# Fitting a nanobody to MJ0448

A surface that mixes acids, bases and aromatic rings poses an awkward problem: a binder has to cover the rings without stranding the charges away from water. The site considered here, on the uncharacterized protein MJ0448 from Methanocaldococcus jannaschii, was such a surface. All the structures and binding outcomes below were computed by a predictive model, not measured.

Target sequence: MIKILVDNTAYKKFFAQHGFSALIEINNKRILFDAGQNSITLRENLRLFNEKEGFDYIVLSHGHYDHCDGLKYVIENDLINGKVIAHKDAFLDKYAGNRYIGIDEEIKEYLLKKADLEIIEEPYKIDKDIIVSGYVPREYEYEMEEFQCIKDGKRVKDEVNDDMFLIAKGILITGCSHSGIINVVEYGKKLSEIKGVLGGFHLVGVSDNYLNRIVDYFKSQDFWIMPMHCTGFKALTKLSQLNNFVYGHVGKIIGI

Starting nanobody: QVQLVESGGGMVQPGGSLRLSCAASGFTFSDYAMSWVRRAPGKGPEWVSTISYSGGSTSYADSVKGRFTISRDNAKNTLYLQMNSLKPEDTALYYCARDEVYFESGFDYWGQGTQVTVSS

A model of the two together, with the target as the first chain:
Amino acid sequence: MIKILVDNTAYKKFFAQHGFSALIEINNKRILFDAGQNSITLRENLRLFNEKEGFDYIVLSHGHYDHCDGLKYVIENDLINGKVIAHKDAFLDKYAGNRYIGIDEEIKEYLLKKADLEIIEEPYKIDKDIIVSGYVPREYEYEMEEFQCIKDGKRVKDEVNDDMFLIAKGILITGCSHSGIINVVEYGKKLSEIKGVLGGFHLVGVSDNYLNRIVDYFKSQDFWIMPMHCTGFKALTKLSQLNNFVYGHVGKIIGI
Amino acid sequence: QVQLVESGGGMVQPGGSLRLSCAASGFTFSDYAMSWVRRAPGKGPEWVSTISYSGGSTSYADSVKGRFTISRDNAKNTLYLQMNSLKPEDTALYYCARDEVYFESGFDYWGQGTQVTVSS
Repeated sequence: MIKILVDNTAYKKFFAQHGFSALIEINNKRILFDAGQNSITLRENLRLFNEKEGFDYIVLSHGHYDHCDGLKYVIENDLINGKVIAHKDAFLDKYAGNRYIGIDEEIKEYLLKKADLEIIEEPYKIDKDIIVSGYVPREYEYEMEEFQCIKDGKRVKDEVNDDMFLIAKGILITGCSHSGIINVVEYGKKLSEIKGVLGGFHLVGVSDNYLNRIVDYFKSQDFWIMPMHCTGFKALTKLSQLNNFVYGHVGKIIGI
Repeated sequence: QVQLVESGGGMVQPGGSLRLSCAASGFTFSDYAMSWVRRAPGKGPEWVSTISYSGGSTSYADSVKGRFTISRDNAKNTLYLQMNSLKPEDTALYYCARDEVYFESGFDYWGQGTQVTVSS
């Protein structure tokens, strides 16, 4: 079972916020994939789902505040029962222009010093049905927002090498797809059969030519798509016309 | 030791067909995506086709779509390329390459290649 906990769109009683989080419950494991932007939204949406138990795994799709800073709630309430899985670059100081967009410093310090942190670069199996991608190869052309990070004391381009996804019984879950959604899906196919793709496709602000290519790509696929979060309104209006489109929002439950 | 050995090349007339094979050893073949890459005389490497580690997904360069088919047999540790409707422009040394997900270039091991010559 997959529950959408944080997204830019919410159904009825749930709270919307810019960010992403999903709860995966499978094989007696509770996995939190991203945590959204803040404690209040994550807490209230968990309460509305009547979810009170901690998490056996936490997976960080990448080191941006709108995916990680809801961990403040998780940490303060002692809800981490096992491992936190991330790429090493998730903990870099990250910027969009002059604005800091990385993980909150107190959260970063906790994760690096006190959590049971599993740093990965290669595919990581939680069990036979659950795979975390690790680094996503950039084999297909894609458009990416310009980000920066601090490496060795210097401000450099951030390629977001920490962008990762999770597959649970053929359902691919992505945070923002900063490696390019075609790269995410094509790499996911190398790791598992794909039945559906959900999360942020990061198509806000892309060129019309690139957007048309993405629409054509998904039109030819035999799995459903649930684009959310950073996908963007223009992209959603085009993708929603595909036969394999599913509307996503906070409060959505996906059976697996 | 990783080894990739290509075979099945040769001389063929335009419009003909060839099937290339690549025998893999020294690694768990079914853990890796595999590619065909070719090098025409006086030119750099050109990606031809890729197949996922399970064989469930394939992709092709525009120049070969509809004419070439990549396949694999994981039980036999063998990669294949069926080449139909061959053109003189397909003349090249064809390499089997292991697709390394971790590297930006995508390939970490190459065979010695098998020559395909298409001439009237």

Numbering runs sequentially along each chain, without an antibody scheme. Residues belong to the nanobody unless marked as the target's.

Round 1. The first mutations were A33R in CDR1, Y53W in CDR2, and V101T, Y102W and F103Y in CDR3. The starting design had no reliable placement from which to read contacts. The variant came out far ahead in the prediction and became the running best. R33 lay against target Y65 and hydrogen-bonded to the backbone of target Y100, while W53 covered target D69, K72, D104, E106 and I107. T101 hydrogen-bonded to target H18, and Y103 rested on target H18 and V204. W102 nestled among target Y65, D66, A96, R99, I101 and F147 and hydrogen-bonded to target E145. Large rings backed by polar bonds probably anchored the pose, though no single mutation could be credited.

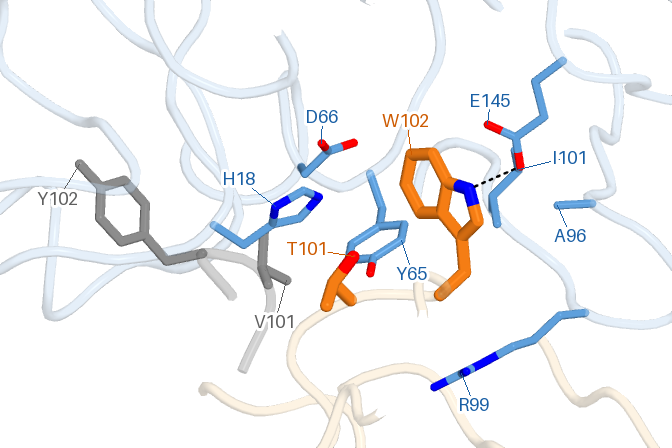
Y102W and V101T near target H18, Y65 and E145, with the old binder overlaid on the new pose (old side chains gray, new orange, target blue). Only one of the repeated predictions is pictured each time, with dashes for its possible hydrogen bonds; the description keeps to bonds found in a majority of the models.

Round 2. T101I, W102Y and E104K all fell in CDR3. T101 had bonded to target H18 and W102 had lain against target Y65 and its neighbors, whereas E104 had no lasting partner. The result was far inferior by the score and was dropped. No dependable pose remained, so the lost hydroxyl, smaller ring and reversed charge were all suspects.

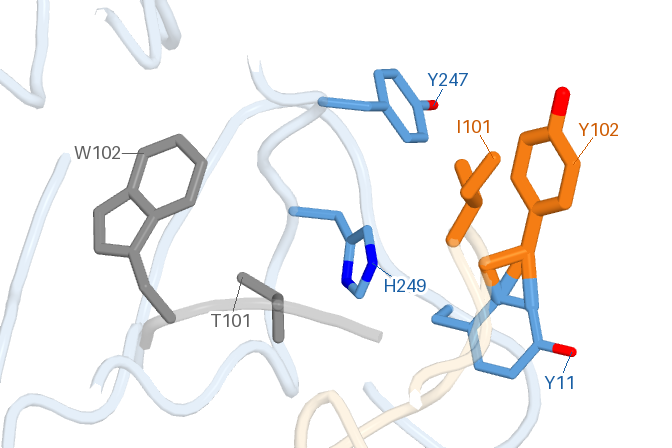
W102Y and T101I, overlaid on the new pose, with target Y11, Y247 and H249.

Round 3. T50V changed a CDR2 residue that grazed target R99, and Y103H changed the ring resting on target H18 and V204. The pair was predicted to destabilize the complex greatly and was discarded. The nanobody lost its defined position, perhaps because the smaller, more polar histidine could not pack as tyrosine had.

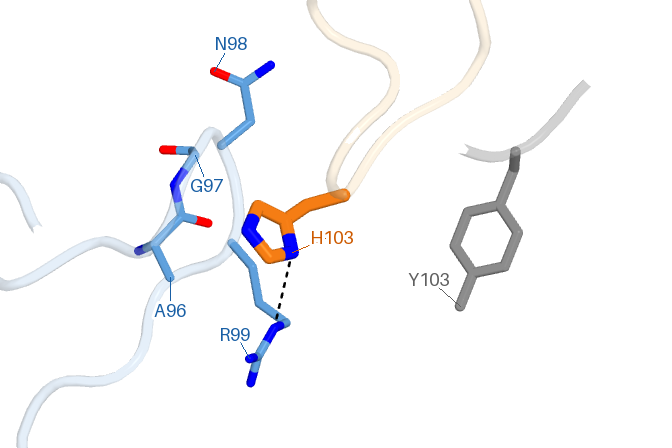
Y103H, overlaid on the new pose, with target A96, G97, N98 and R99.

Round 4. S30D and R33Y in CDR1 came with the framework mutation K65E. S30 had hydrogen-bonded to target K72, R33 had reached target Y65 and Y100, and K65 had brushed target N98. This variant fell far behind in the prediction and was not kept. Its placement was uncertain; losing arginine's bond to the target backbone was one plausible cause.

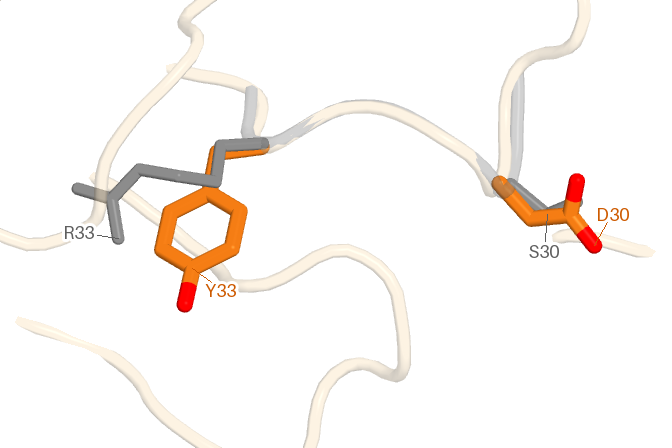
R33Y and S30D, overlaid on the new pose, with no target residue close enough to draw.

Round 5. T28E, S30D and T50V were tried together. T28 in CDR1 had skimmed target I40, S30 had bonded to target K72, and T50 had grazed target R99. The design was superior by the score and became the running best. E28 packed against target I40 and formed a salt bridge with target R43, D30 formed one with target K72, and V50 stayed peripheral. Pairing acids with these helical bases probably drove the gain. It also shifted suspicion for the earlier losses toward Y103H in round 3 and away from S30D in round 4.

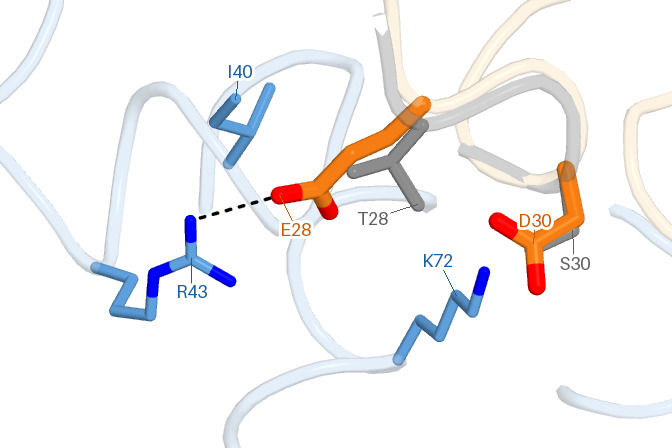
S30D and T28E with target I40, R43 and K72.

Round 6. V50T reverted a residue in faint contact with target R99 and Y100, and K65E reversed a positive charge now near target R155. The prediction came out about level, so the running best stood. T50 grazed target R99 and E65 brushed target N98, contacts apparently too marginal to matter.

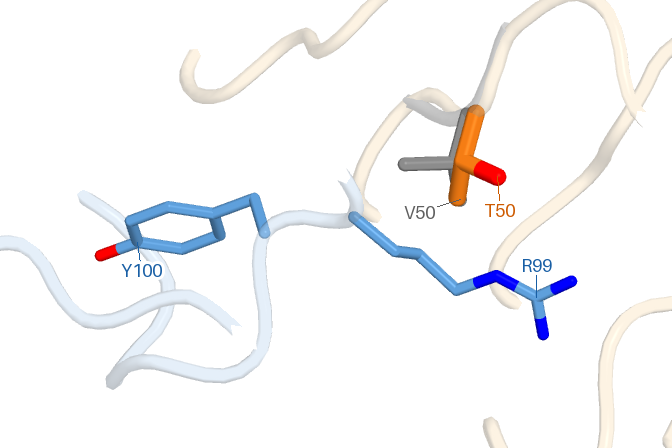
V50T with target R99 and Y100.

Round 7. D31L replaced a CDR1 acid that lay on target S39 and I40 and formed a salt bridge with target K72. S54K replaced a CDR2 serine hydrogen-bonded to target D104 and touching target E106. The variant was far inferior by the score and was set aside, with no trustworthy pose. Leucine could not keep the salt bridge, and lysine, despite the nearby acids, may have been too long for serine's place.

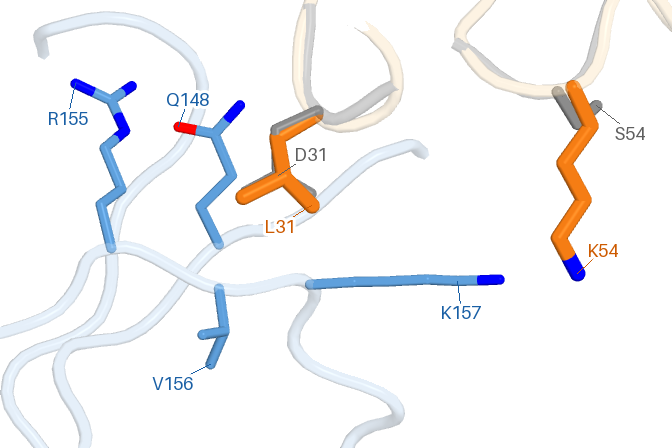
D31L and S54K, overlaid on the new pose, with target Q148, R155, V156 and K157.

Round 8. T58K in CDR2 was combined with K65E. T58 had no consistent contact, and K65 sat near target R155. The pair was predicted to stabilize the complex and was carried forward. K58 only skimmed target Y100 and E65 had no steady partner, although D31 gained contacts with target N38 and the backbone of target S39. Relief of charge repulsion may have helped, but round 6 had included K65E without a gain, so the contacts explained little.

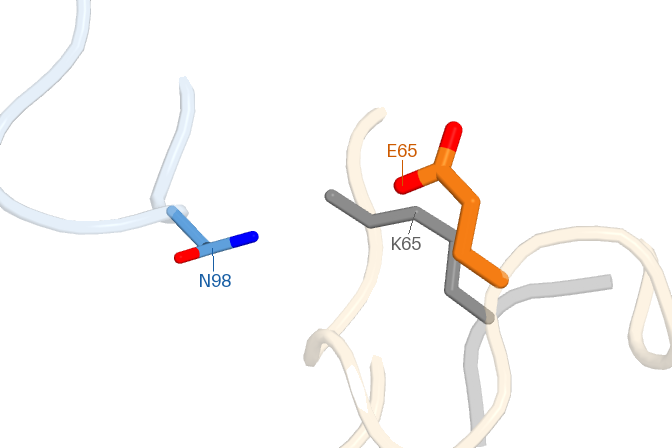
K65E with target N98.

Round 9. K58W came with R98K and Y103H in CDR3. K58 had skimmed target Y100, R98 had no regular target partner, and Y103 had rested on target H18 and V204. The design came out far behind in the prediction and was dropped. It had no settled pose. Y103H was again a suspect, though either companion could have contributed.

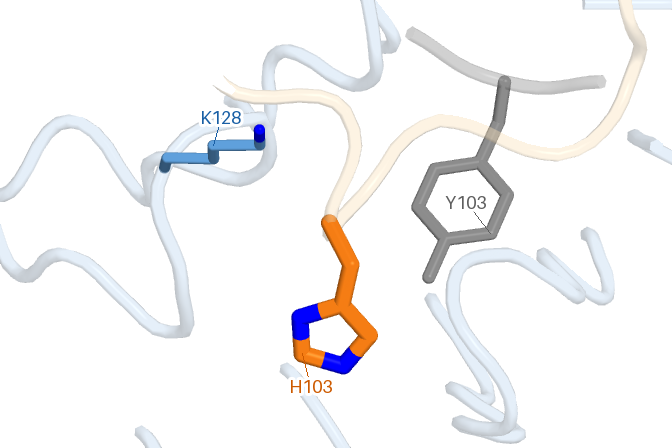
Y103H, overlaid on the new pose, with target K128.

Round 10. K58T changed the lysine beside target Y100, and F107Y added a hydroxyl to a CDR3 ring lying against target R99. The result was slightly inferior by the score, leaving the running best in place. T58 still skimmed target Y100, but Y107 made only glancing contact with target R99. That looser packing may account for the small loss.

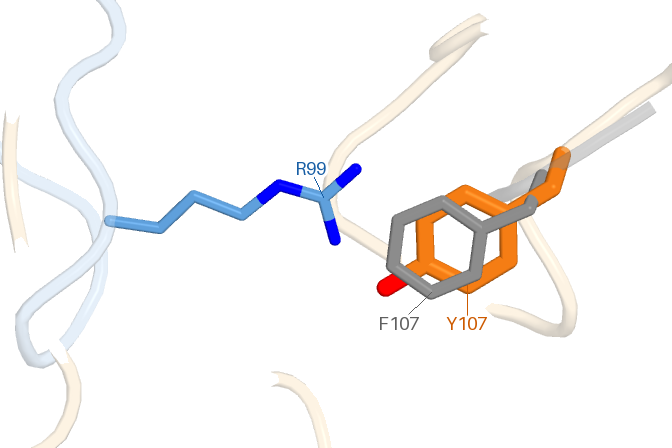
F107Y with target R99.

Round 11. K58F and Y103H altered the light contact with target Y100 and the packing against target H18 and V204, respectively. They were predicted to destabilize the complex severely and were rejected. No reliable pose emerged. Every variant carrying Y103H had now fared this way, suggesting that tyrosine mattered, although the mutation was never tested alone.

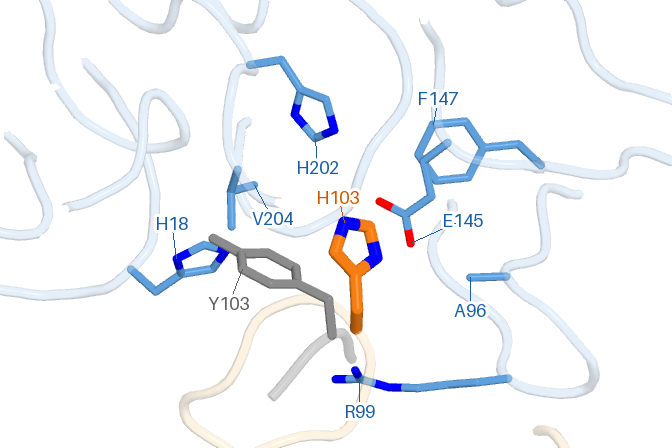
Y103H with target H18, F147, H202 and V204.

Round 12. V101 was restored by the single mutation T101V. The threonine had hydrogen-bonded to target H18 and, through its backbone, to target R99. Valine came out ahead in the prediction and entered the running best. It packed among target Y65, R99 and I101, and its backbone bonded to target Y65. Nearby, E100 traded several backbone-mediated bonds for a side-chain bond to target Q37, W102 reached target H18, and the G106 backbone bonded to target R99. Exchanging a hydroxyl for a methyl apparently let the loop settle against a more nonpolar patch.

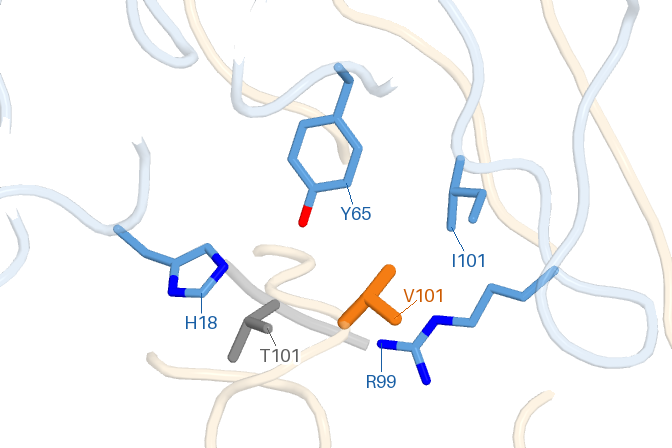
T101V with target H18, Y65, R99 and I101.

Round 13. R33M, D99W and F107W changed three residues around target R99. R33 had been close to it while bonding to target Y100, D99 in CDR3 had formed a salt bridge with it, and F107 had lain against it. The variant was far inferior by the score and was discarded. It could not be placed with confidence, plausibly because polar bonds had given way to nonpolar bulk.

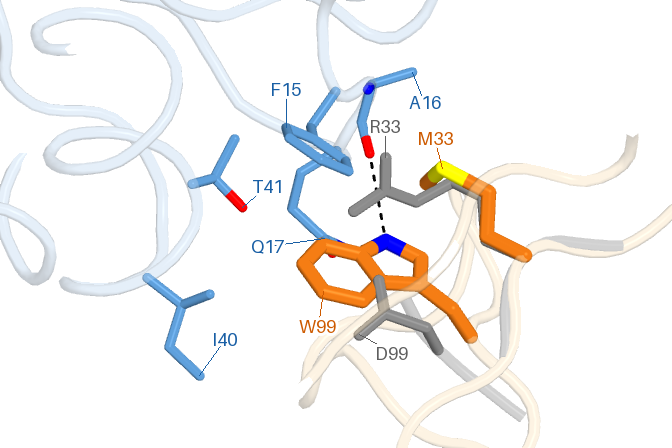
D99W and R33M, overlaid on the new pose, with target F15, Q17 and I40.

Round 14. K58T was tested alone, replacing a lysine that by then had no persistent contact. The score was essentially unchanged, and K58 stayed. T58 merely brushed target Y100. Lysine thus seemed dispensable here, which pointed to F107Y as the likelier cause of the dip in round 10.

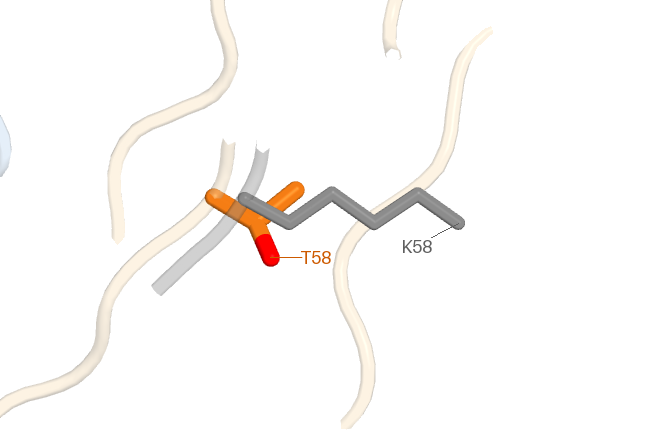
K58T, with no target residue close enough to draw.

Round 15. K58H changed that same unengaged lysine, and V101T changed the valine packed among target Y65, R99 and I101. The pair came out slightly behind in the prediction and was not adopted. H58 grazed target Y100, while T101 returned to target H18 and the neighboring contacts gained in round 12 disappeared. That reversal made V101T the more probable cause.

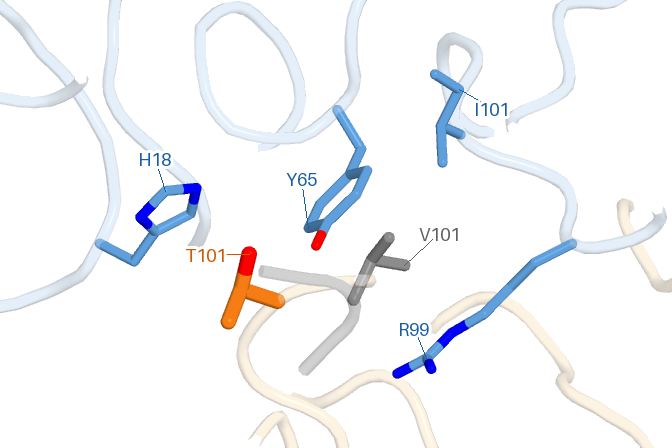
V101T with target H18, Y65, R99 and I101.

The best design overall came from round 12. It carried T28E, S30D, A33R, T50V, Y53W, T58K, K65E, Y102W and F103Y, had a confidently predicted interface, and was far superior to the start by the score.

Final nanobody: QVQLVESGGGMVQPGGSLRLSCAASGFEFDDYRMSWVRRAPGKGPEWVSVISWSGGSKSYADSVEGRFTISRDNAKNTLYLQMNSLKPEDTALYYCARDEVWYESGFDYWGQGTQVTVSS

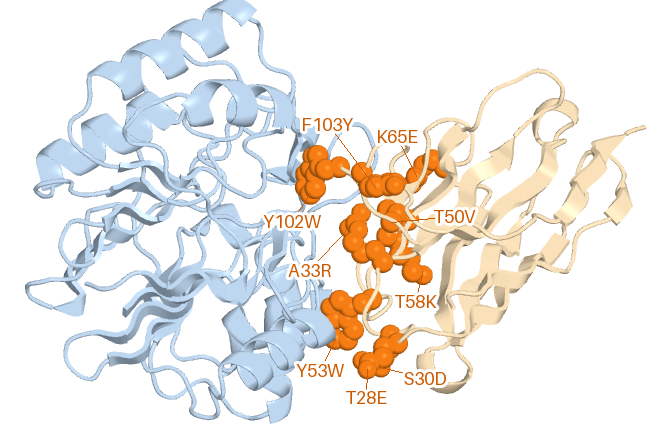
The whole final complex, with the target pale blue, the nanobody pale orange and side chains that differ from the start as orange spheres.

Along the target's helices, the predictions favored acids at nanobody positions 28, 30 and 31, facing target R43 and K72. Beside them, the favored designs had a broad tryptophan at 53 and small hydrogen-bonding serines at 52 and 54 for target D104. Against the target's loops, they had arginine at 33, nonpolar valine at 101 and tryptophan at 102 around target Y65, while an acid at 99 and phenylalanine at 107 held target R99. Tyrosine was favored over histidine at 103, although it was not among the final interface contacts.

Positions 50, 58 and 65 contributed little direct contact. The predictions argued mildly against adding hydroxyls at 101 or 107, and strongly against combinations that shrank the rings at 102 or 103 or replaced the polar anchors at 31, 33, 54 and 99.